# Fitting a minibinder to bacterial Protease 2

A tyrosine sits on one strand of bacterial Protease 2, with a phenylalanine and a lysine nearby. A 69-residue minibinder lays its first helix across this patch and pairs its first strand with a neighboring target strand. All structures and changes in binding described here come from computation, not experiment.

Target sequence: MALAEDYLSRRQYGLRFRNLETGNWYPEMLENVSPDFVWANDSETVYYVKKHASTLLPYQVWRHTVGTDSADDELVYEEKDETFYVSLHKTSSRHYVIIFLASATTSEVLLLDAELPDAQPLCFLPRRKDHEYSLDHFQHSFYLRSNREGKNFGLYKTKVRDERKWEVLIPARDSGDARRIHPVYRLAGGGRASARADQYPADQP

Starting binder: DNEEILNDLRFILLYLGVDDSLFDEVRKFVSKLMKDGDPDVVIRPKDGKVYITVKGEELVVPKKSKDDQ

Structure prediction before any mutation:
């Protein structure tokens, strides 16, 4: 079993790995990385993000097998649009490593199967102007927060990537034309899960 | 099934700003009350808290203060 440790020196930022059974450090060092790193489910493969040397923008996702020369690492994804940054996290189900790509107004998610050491990134939904979405995965379903219906965010659920098949959990709210209202969400037992906002007057500040 | 309802609930609570560390307590509360029948789970955010009602029983959980890292 290996432990990854992030470190800072006067010349570089990097990741090093330690074998927890022997206590010995592996000889390789990953340099010029952001602090985002995520293990695959094989305990040998690490995904990490490289920053652009001059701008410090996180823009590349790489895959490293612990105990190997970092010169053999594989580039998994490179973001070529400088308005987007790259980050990594793992889904709550632990089934996927998420490559999260985001600008000020737009995002895109790529999935890496966490069980496959040679996983290829799979685009969940292609980016489009002014569409922001994020997702997690619980057990068998993807859960999404998306502003696809307007400026406000709704919550959605799906087992497949096809946007036409997303189930609405919480519809995106209209503008705040009404007085402040505390929504009520209901998950129906035994039937299709659904949520809707019910309205009642909010207390004044 | 109950697992799907609990996953839906977890995601809604995260959206509403409830710390995920509280979800084990929520799961126990809801699972206990859902053993018989098909009750609805009603979620009401109000005044920095979220009220979860099942079969007339209520659990109250706080929202995070915003922007916890």
């Amino acid at each position: 079993m290996a432990l990854a440790e992030d470190y800072l020196s006067r010349r570089q930022y990097g990741l090093r790995f330690r074998n927890l059974e022997t206590g010995n450090w592996y000889p390789e060092m990953l340099e010029n990385v952001s602090p985002d790193f995520v293990w695959a489910n094989d305990s040998e493969t690490v995904y990490y993000v490289k920053k652009h040397a001059s701008t410090l923008l996180p823009y590349q996702v790489w895959r490293h097998t612990v105990g190997t020369d970092s010169a053999d690492d594989e580039l998994v994804y490179e973001e070529k649009d400088e308005t987007f940054y790259v980050s990594l996290h793992k889904t709550s189900s632990r089934h996927y490593v998420i490559i999260f790509l985001a600008s000020a107004t737009t995002s895109e998610v790529l999935l890496l199967d966490a069980e496959l050491p040679d996983a290829q990134p799979l685009c969940f939904l292609p980016r489009r102007k002014d569409h922001e979405y994020s997702l997690d995965h619980f057990q068998h379903s993807f859960y999404l927060r998306s502003n696809r219906e307007g400026k406000n965010f709704g919550l959605y659920k799906t087992k497949v990537r096809d946007e036409r098949k997303w189930e609405v959990l919480i519809p995106a709210r209209d503008s705040g034309d009404a007085r402040r209202i505390h929504p009520v969400y209901r998950l129906a037992g035994g039937g299709r899960a659904s949520a809707r906002a019910d309205q009642y007057p909010a207390d004044q500040p | 099934d109950n697992e799907e309802i609990l996953n839906d609930l977890r995601f809604i609570l995260l959206y509403l700003g409830v710390d995920d560390s509280l979800f084990d307590e929520v799961r126990k509360f809801v699972s206990k009350l859902m053993k018989d029948g098909d009750p609805d789970v009603v979620i009401r955010p109000k005044d920095g808290k979220v009220y979860i009602t099942v079969k007339g029983e209520e659990l109250v959980v706080p929202k995070k203060s915003k922007d916890d890292q």

The tyrosine is the target's Y143. Each mutant is made from the baseline, the best design so far, and compared with it.

## 1. D38G and V41P

With D38G and V41P together, predicted affinity falls. Binder D38 rests against the target's G189 and G190, whereas glycine makes no lasting contact. In the binder's strand, proline keeps the backbone hydrogen bond to target L187 and adds packing, but binder I5 and D8 lose touch with that leucine. A looser loop or a constrained strand could be responsible. Neither change is kept.

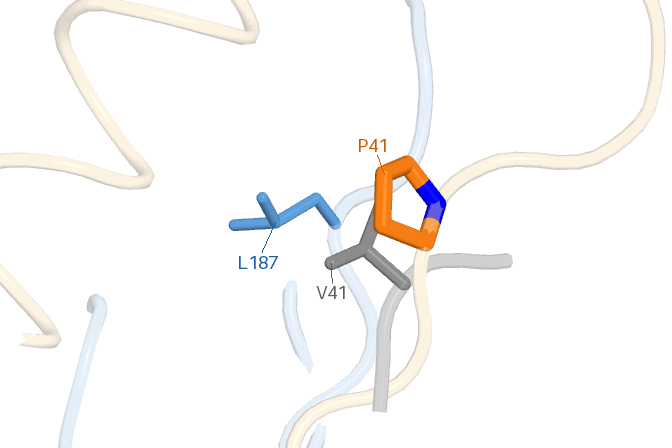
V41P beside target L187, with the old side chain gray, the new one orange and target residues blue. Each close-up shows one of several predicted models, with close polar atoms joined by dashes; the description keeps to bonds found in a majority of the models.

## 2. N7D

N7D scores level with the baseline and is set aside. Aspartate lies against the target's F138 and Y143 as asparagine does, but loses the hydrogen bond to Q139, which apparently contributes little.

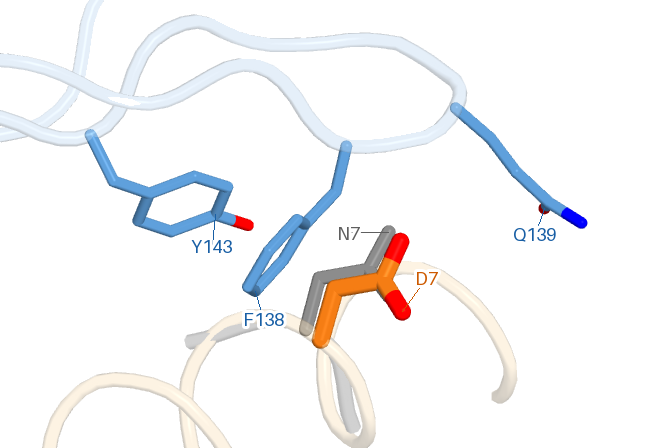
N7D with target F138, Q139 and Y143.

## 3. L14I

Predicted affinity holds steady with L14I. Neither side chain at this helix position touches the target consistently, so moving the branch point has little to affect. Leucine stays.

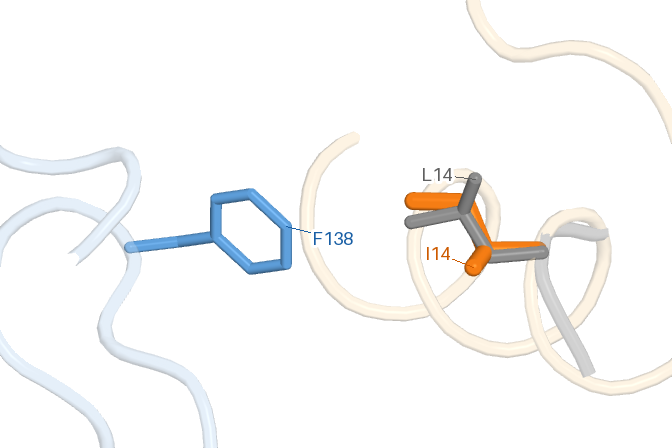
L14I with target F138.

## 4. V42L

V42L scores about the same as the baseline. Valine only grazes target residues V184 to R186, while the longer leucine packs against R186. Binder Y15 also gains contacts and binder R10 loses one, with no net benefit, so valine remains.

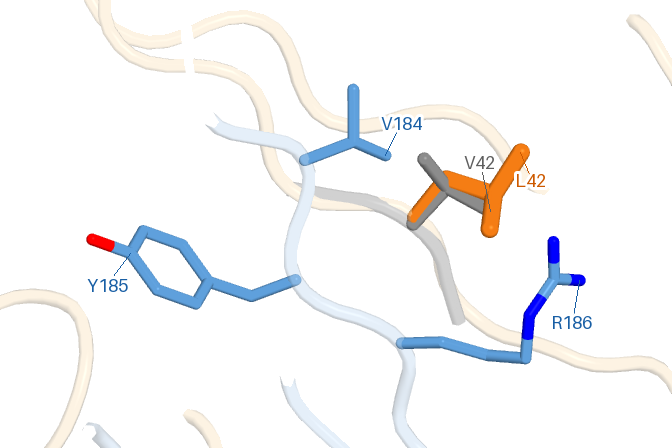
V42L with target V184, Y185 and R186.

## 5. P39F

P39F leaves predicted affinity essentially unchanged. Proline hardly reaches target G189, whereas phenylalanine lies against G189 and G190 and makes hydrogen bonds involving the backbone with G189 and R192. Its binder neighbors D38 and D40 give up contacts with G189, so the loop may simply trade one grip for another. The change is dropped.

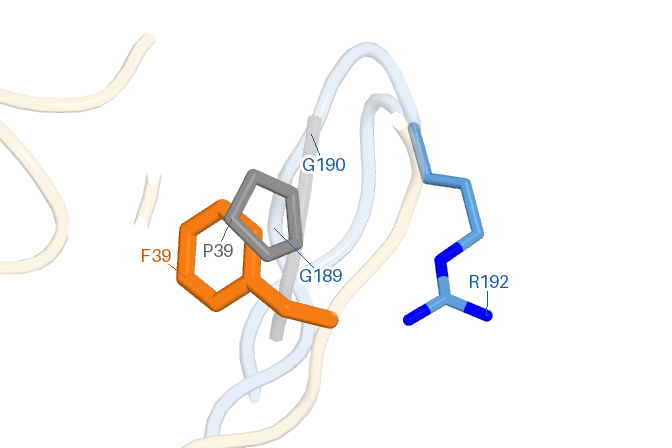
P39F with target G189, G190 and R192.

## 6. D38P

D38P ties with the baseline and is not adopted. Proline keeps the contact with target G189 but loses G190, suggesting that this loop position does not need a negative charge.

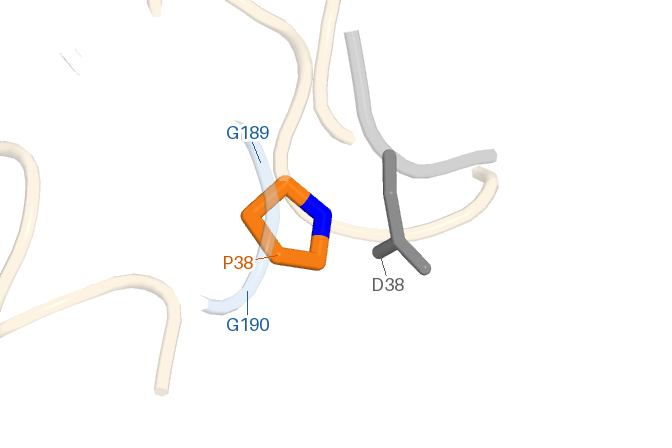
D38P with target G189 and G190, the old binder overlaid on the new pose.

## 7. F11D

Predicted affinity falls sharply with F11D. The ring of binder F11 nestles among the target's F138, Y143, L144 and L155. With aspartate, the binder cannot be placed reliably, so its new contacts are unknown. The likely cost is losing a broad nonpolar surface and bringing a charge into an oily patch. Phenylalanine stays.

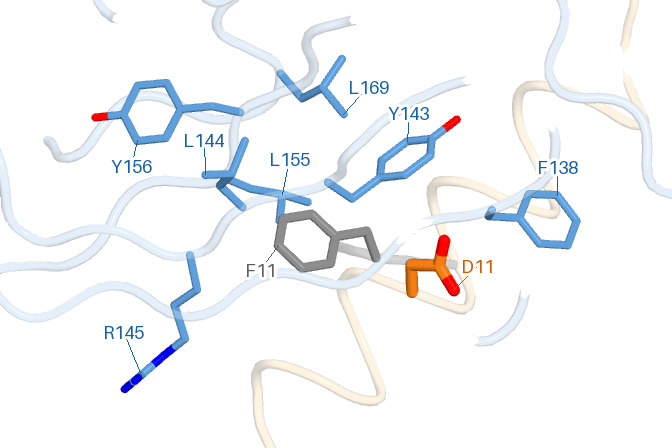
F11D with target residues including F138, Y143, L144 and L155.

## 8. D8I and F11Y

The mutant carrying D8I and F11Y scores below the baseline and is discarded. Binder D8 hydrogen-bonds to target Y143 and forms a salt bridge with K157, and an isoleucine side chain can do neither. Tyrosine keeps the ring at position 11 but adds a hydroxyl to accommodate. No dependable pose emerges, and either change could be responsible.

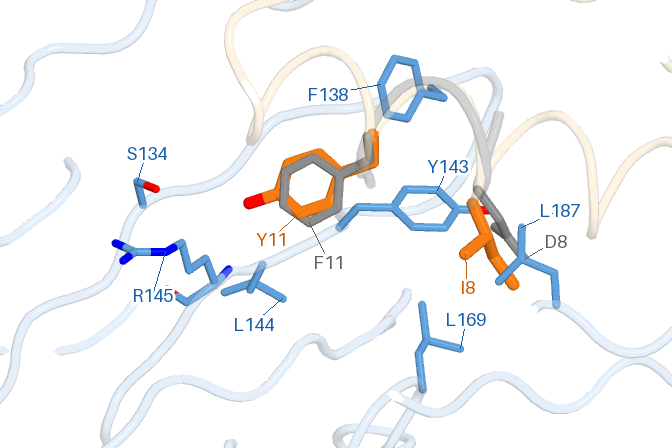
F11Y and D8I with target residues including F138, Y143, L169 and L187.

## 9. Y15F

Y15F scores far above the baseline. Tyrosine at this helix position packs against the target's R145, L155 and I170. Phenylalanine keeps all three and adds F153 and G154, while binder L16 now reaches I170 too.

The side chains differ only by a hydroxyl, which makes no hydrogen bond to the target. Burying an unpaired polar group is costly, so removing it plausibly lets the ring settle into this largely nonpolar pocket. This mutant becomes the baseline.

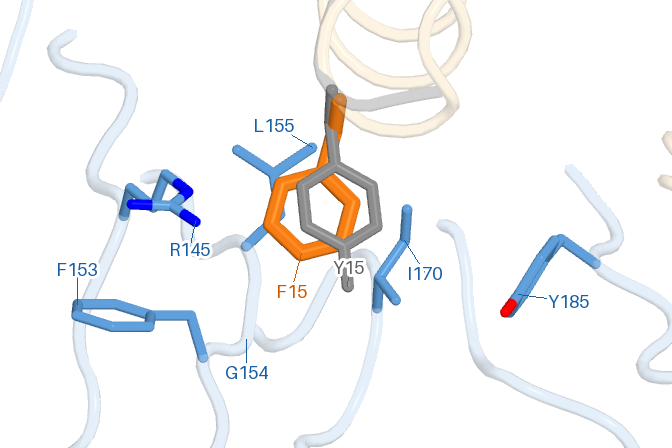
Y15F with target R145, F153, G154, L155, I170 and Y185.

## 10. L16F and R44Q

Predicted affinity rises with L16F and R44Q. Phenylalanine meets the same target residues as leucine, I170 and Y185, but offers a broader, aromatic face. In the binder's strand, glutamine keeps arginine's packing against target V184 and adds a hydrogen bond to the backbone of H182. Binder I12 also gains target L155, while binder P45 loses target P183. Either change could supply the gain, and both enter the baseline.

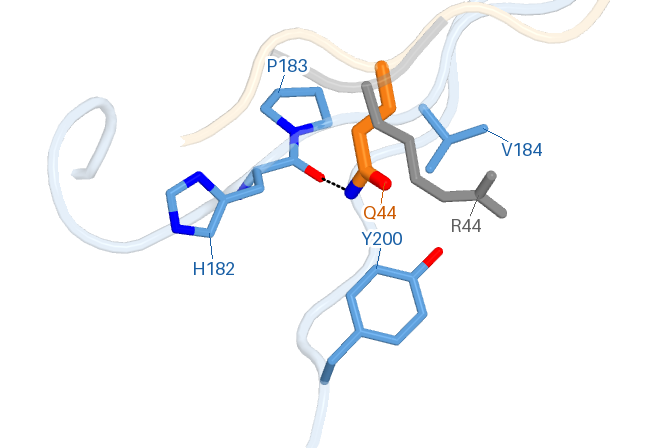
R44Q with target H182, P183, V184 and Y200.

## 11. F11M and L22D

Combining F11M with L22D lowers predicted affinity. Binder F11 now touches the target's D136, F138 and Y143, and methionine keeps only the last two. A flexible chain may fit these aromatic neighbors less well than a flat ring. Position 22, in the second helix, has no regular target contact before or after, though aspartate could unsettle the binder's own fold. Both changes are dropped.

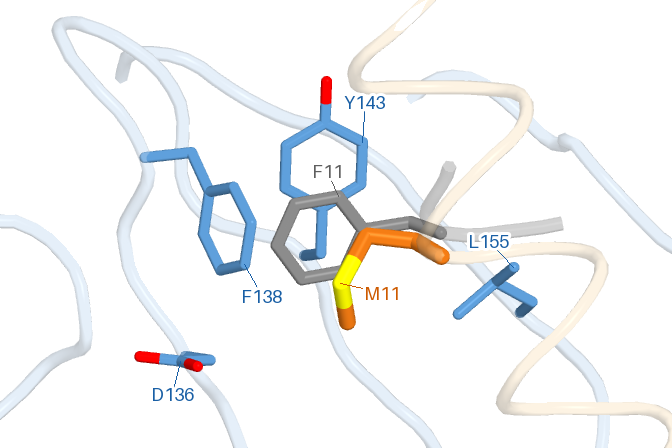
F11M with target D136, F138, Y143 and L155.

## 12. V42L

On the current baseline, V42L makes no appreciable difference to predicted affinity. Valine already packs against target R186, and leucine adds V184. As in mutant 4, extra contact brings no advantage, and valine is retained.

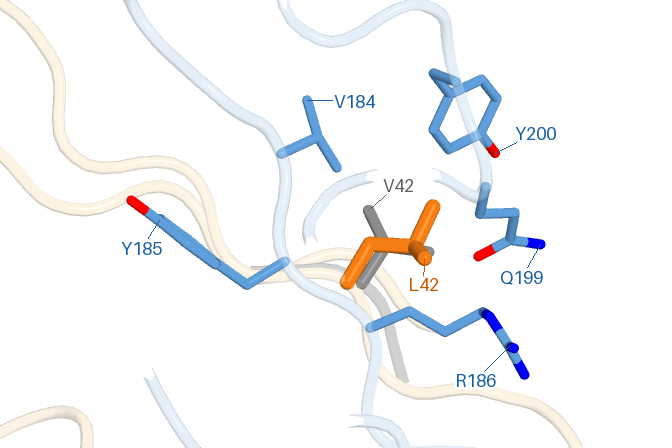
V42L with target V184, Y185, R186, Q199 and Y200.

## 13. F11M and Q44V

F11M paired with Q44V scores below the baseline. Methionine again loses target D136. Valine still packs against target V184, but its side chain cannot make glutamine's hydrogen bond to H182. Two losses involving F11M cast suspicion on methionine, although it is never tested alone. The baseline stands.

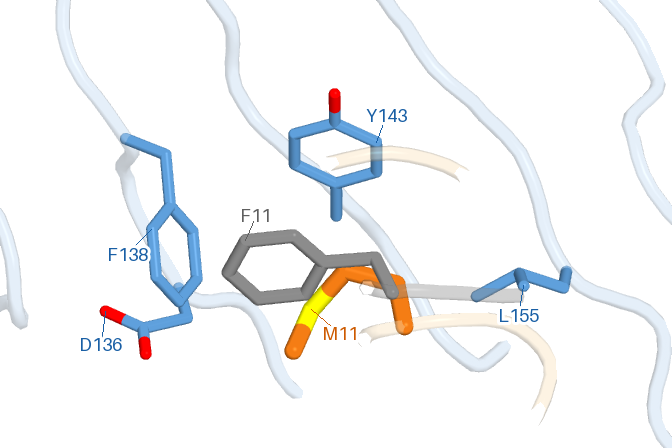
F11M with target D136, F138, Y143 and L155.

## 14. N7D

N7D scores on a par with this baseline. Contact with target F138 survives, while binder positions 3 and 7 both lose their hydrogen bonds to Q139. Those bonds again look dispensable, but with nothing gained, asparagine stays.

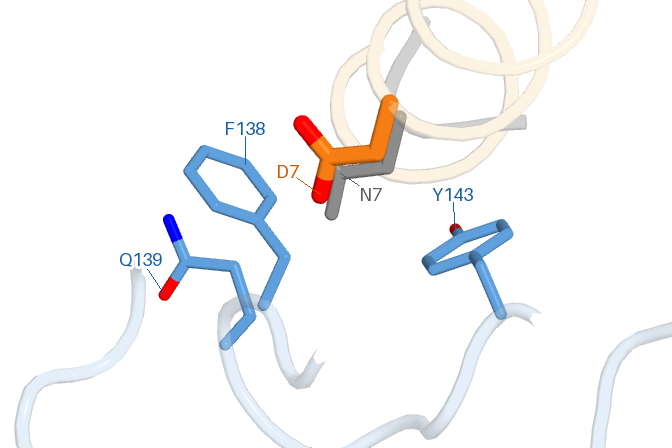
N7D with target F138, Q139 and Y143.

## 15. D8E and D38Y

Predicted affinity drops with D8E and D38Y. Glutamate preserves the salt bridge to target K157 and reaches L187 and A193, but loses the hydrogen bond to Y143. Like aspartate, it sits near the target's negatively charged E167. Tyrosine at binder position 38 touches G190 as well as G189. The shorter acid may suit position 8 better, though the tyrosine's effect cannot be separated. Neither is kept.

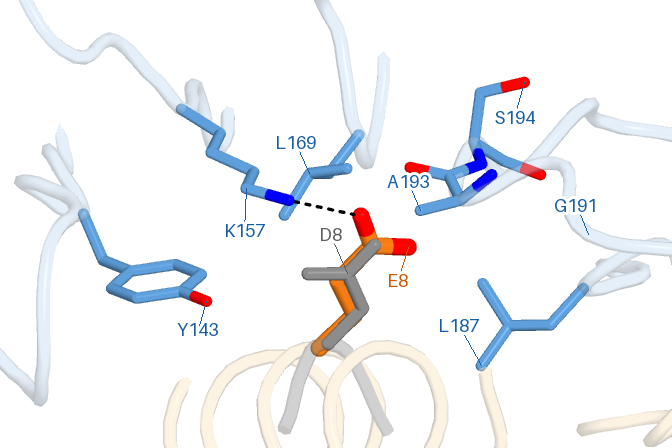
D8E with target residues including Y143, K157, L169 and L187.

## 16. E57K

E57K leaves predicted affinity about where it was. The charge reverses on the binder's third strand, where neither residue has sustained contact with the target. The baseline is unchanged.

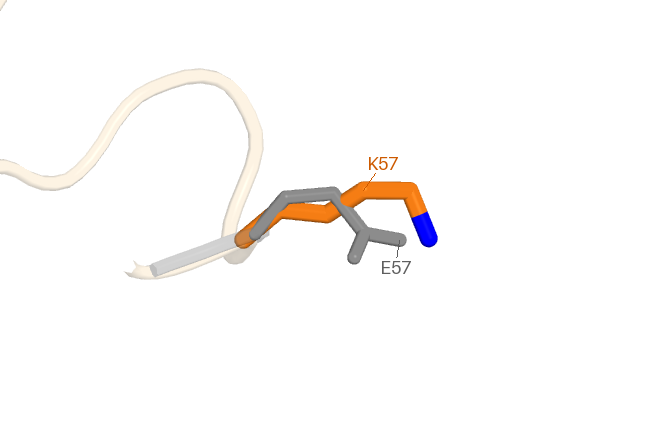
E57K, with no target residue near enough to draw.

## The final design

The best design is mutant 10, carrying Y15F, L16F and R44Q. It scores far above the start, and its interface is predicted with confidence.

Final binder: DNEEILNDLRFILLFFGVDDSLFDEVRKFVSKLMKDGDPDVVIQPKDGKVYITVKGEELVVPKKSKDDQ

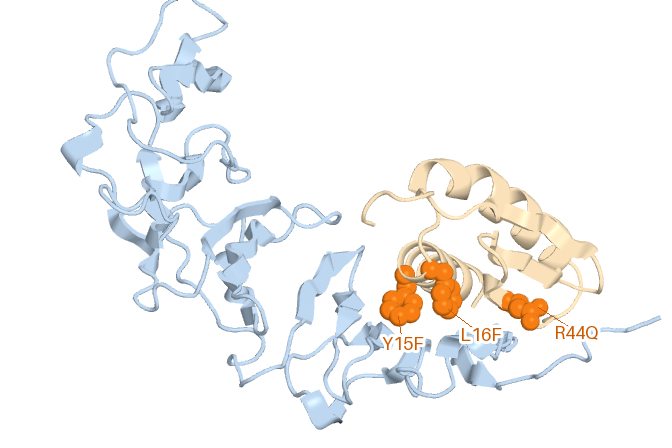
The final complex, with the target pale blue, the binder pale orange and the changed side chains as orange spheres.

## What this target wants

The predictions favor a helix with a nonpolar, aromatic face. Binder F11 against target F138 and Y143, and binder F15 against R145, F153, L155 and I170, have the clearest support. Avoid aspartate at 11 and tyrosine's hydroxyl at 15. Binder I5, L9 and I12 cover target L187, though none is varied here.

Evidence from paired changes favors phenylalanine at 11 over methionine or tyrosine, phenylalanine at 16 against target I170 and Y185, and glutamine at 44 to bond with the H182 backbone. It also favors a short acid at 8 that reaches both target Y143 and K157.

In the models, binder V41 and I43 pair through their backbones with target L187 and Y185, and binder D40 forms a salt bridge with R186. Preserve that arrangement, and be wary of combining proline at 41 with glycine at 38. The single changes tried at binder positions 7, 14, 38, 39, 42 and 57 are tolerated but offer no predicted gain, even when they add contacts.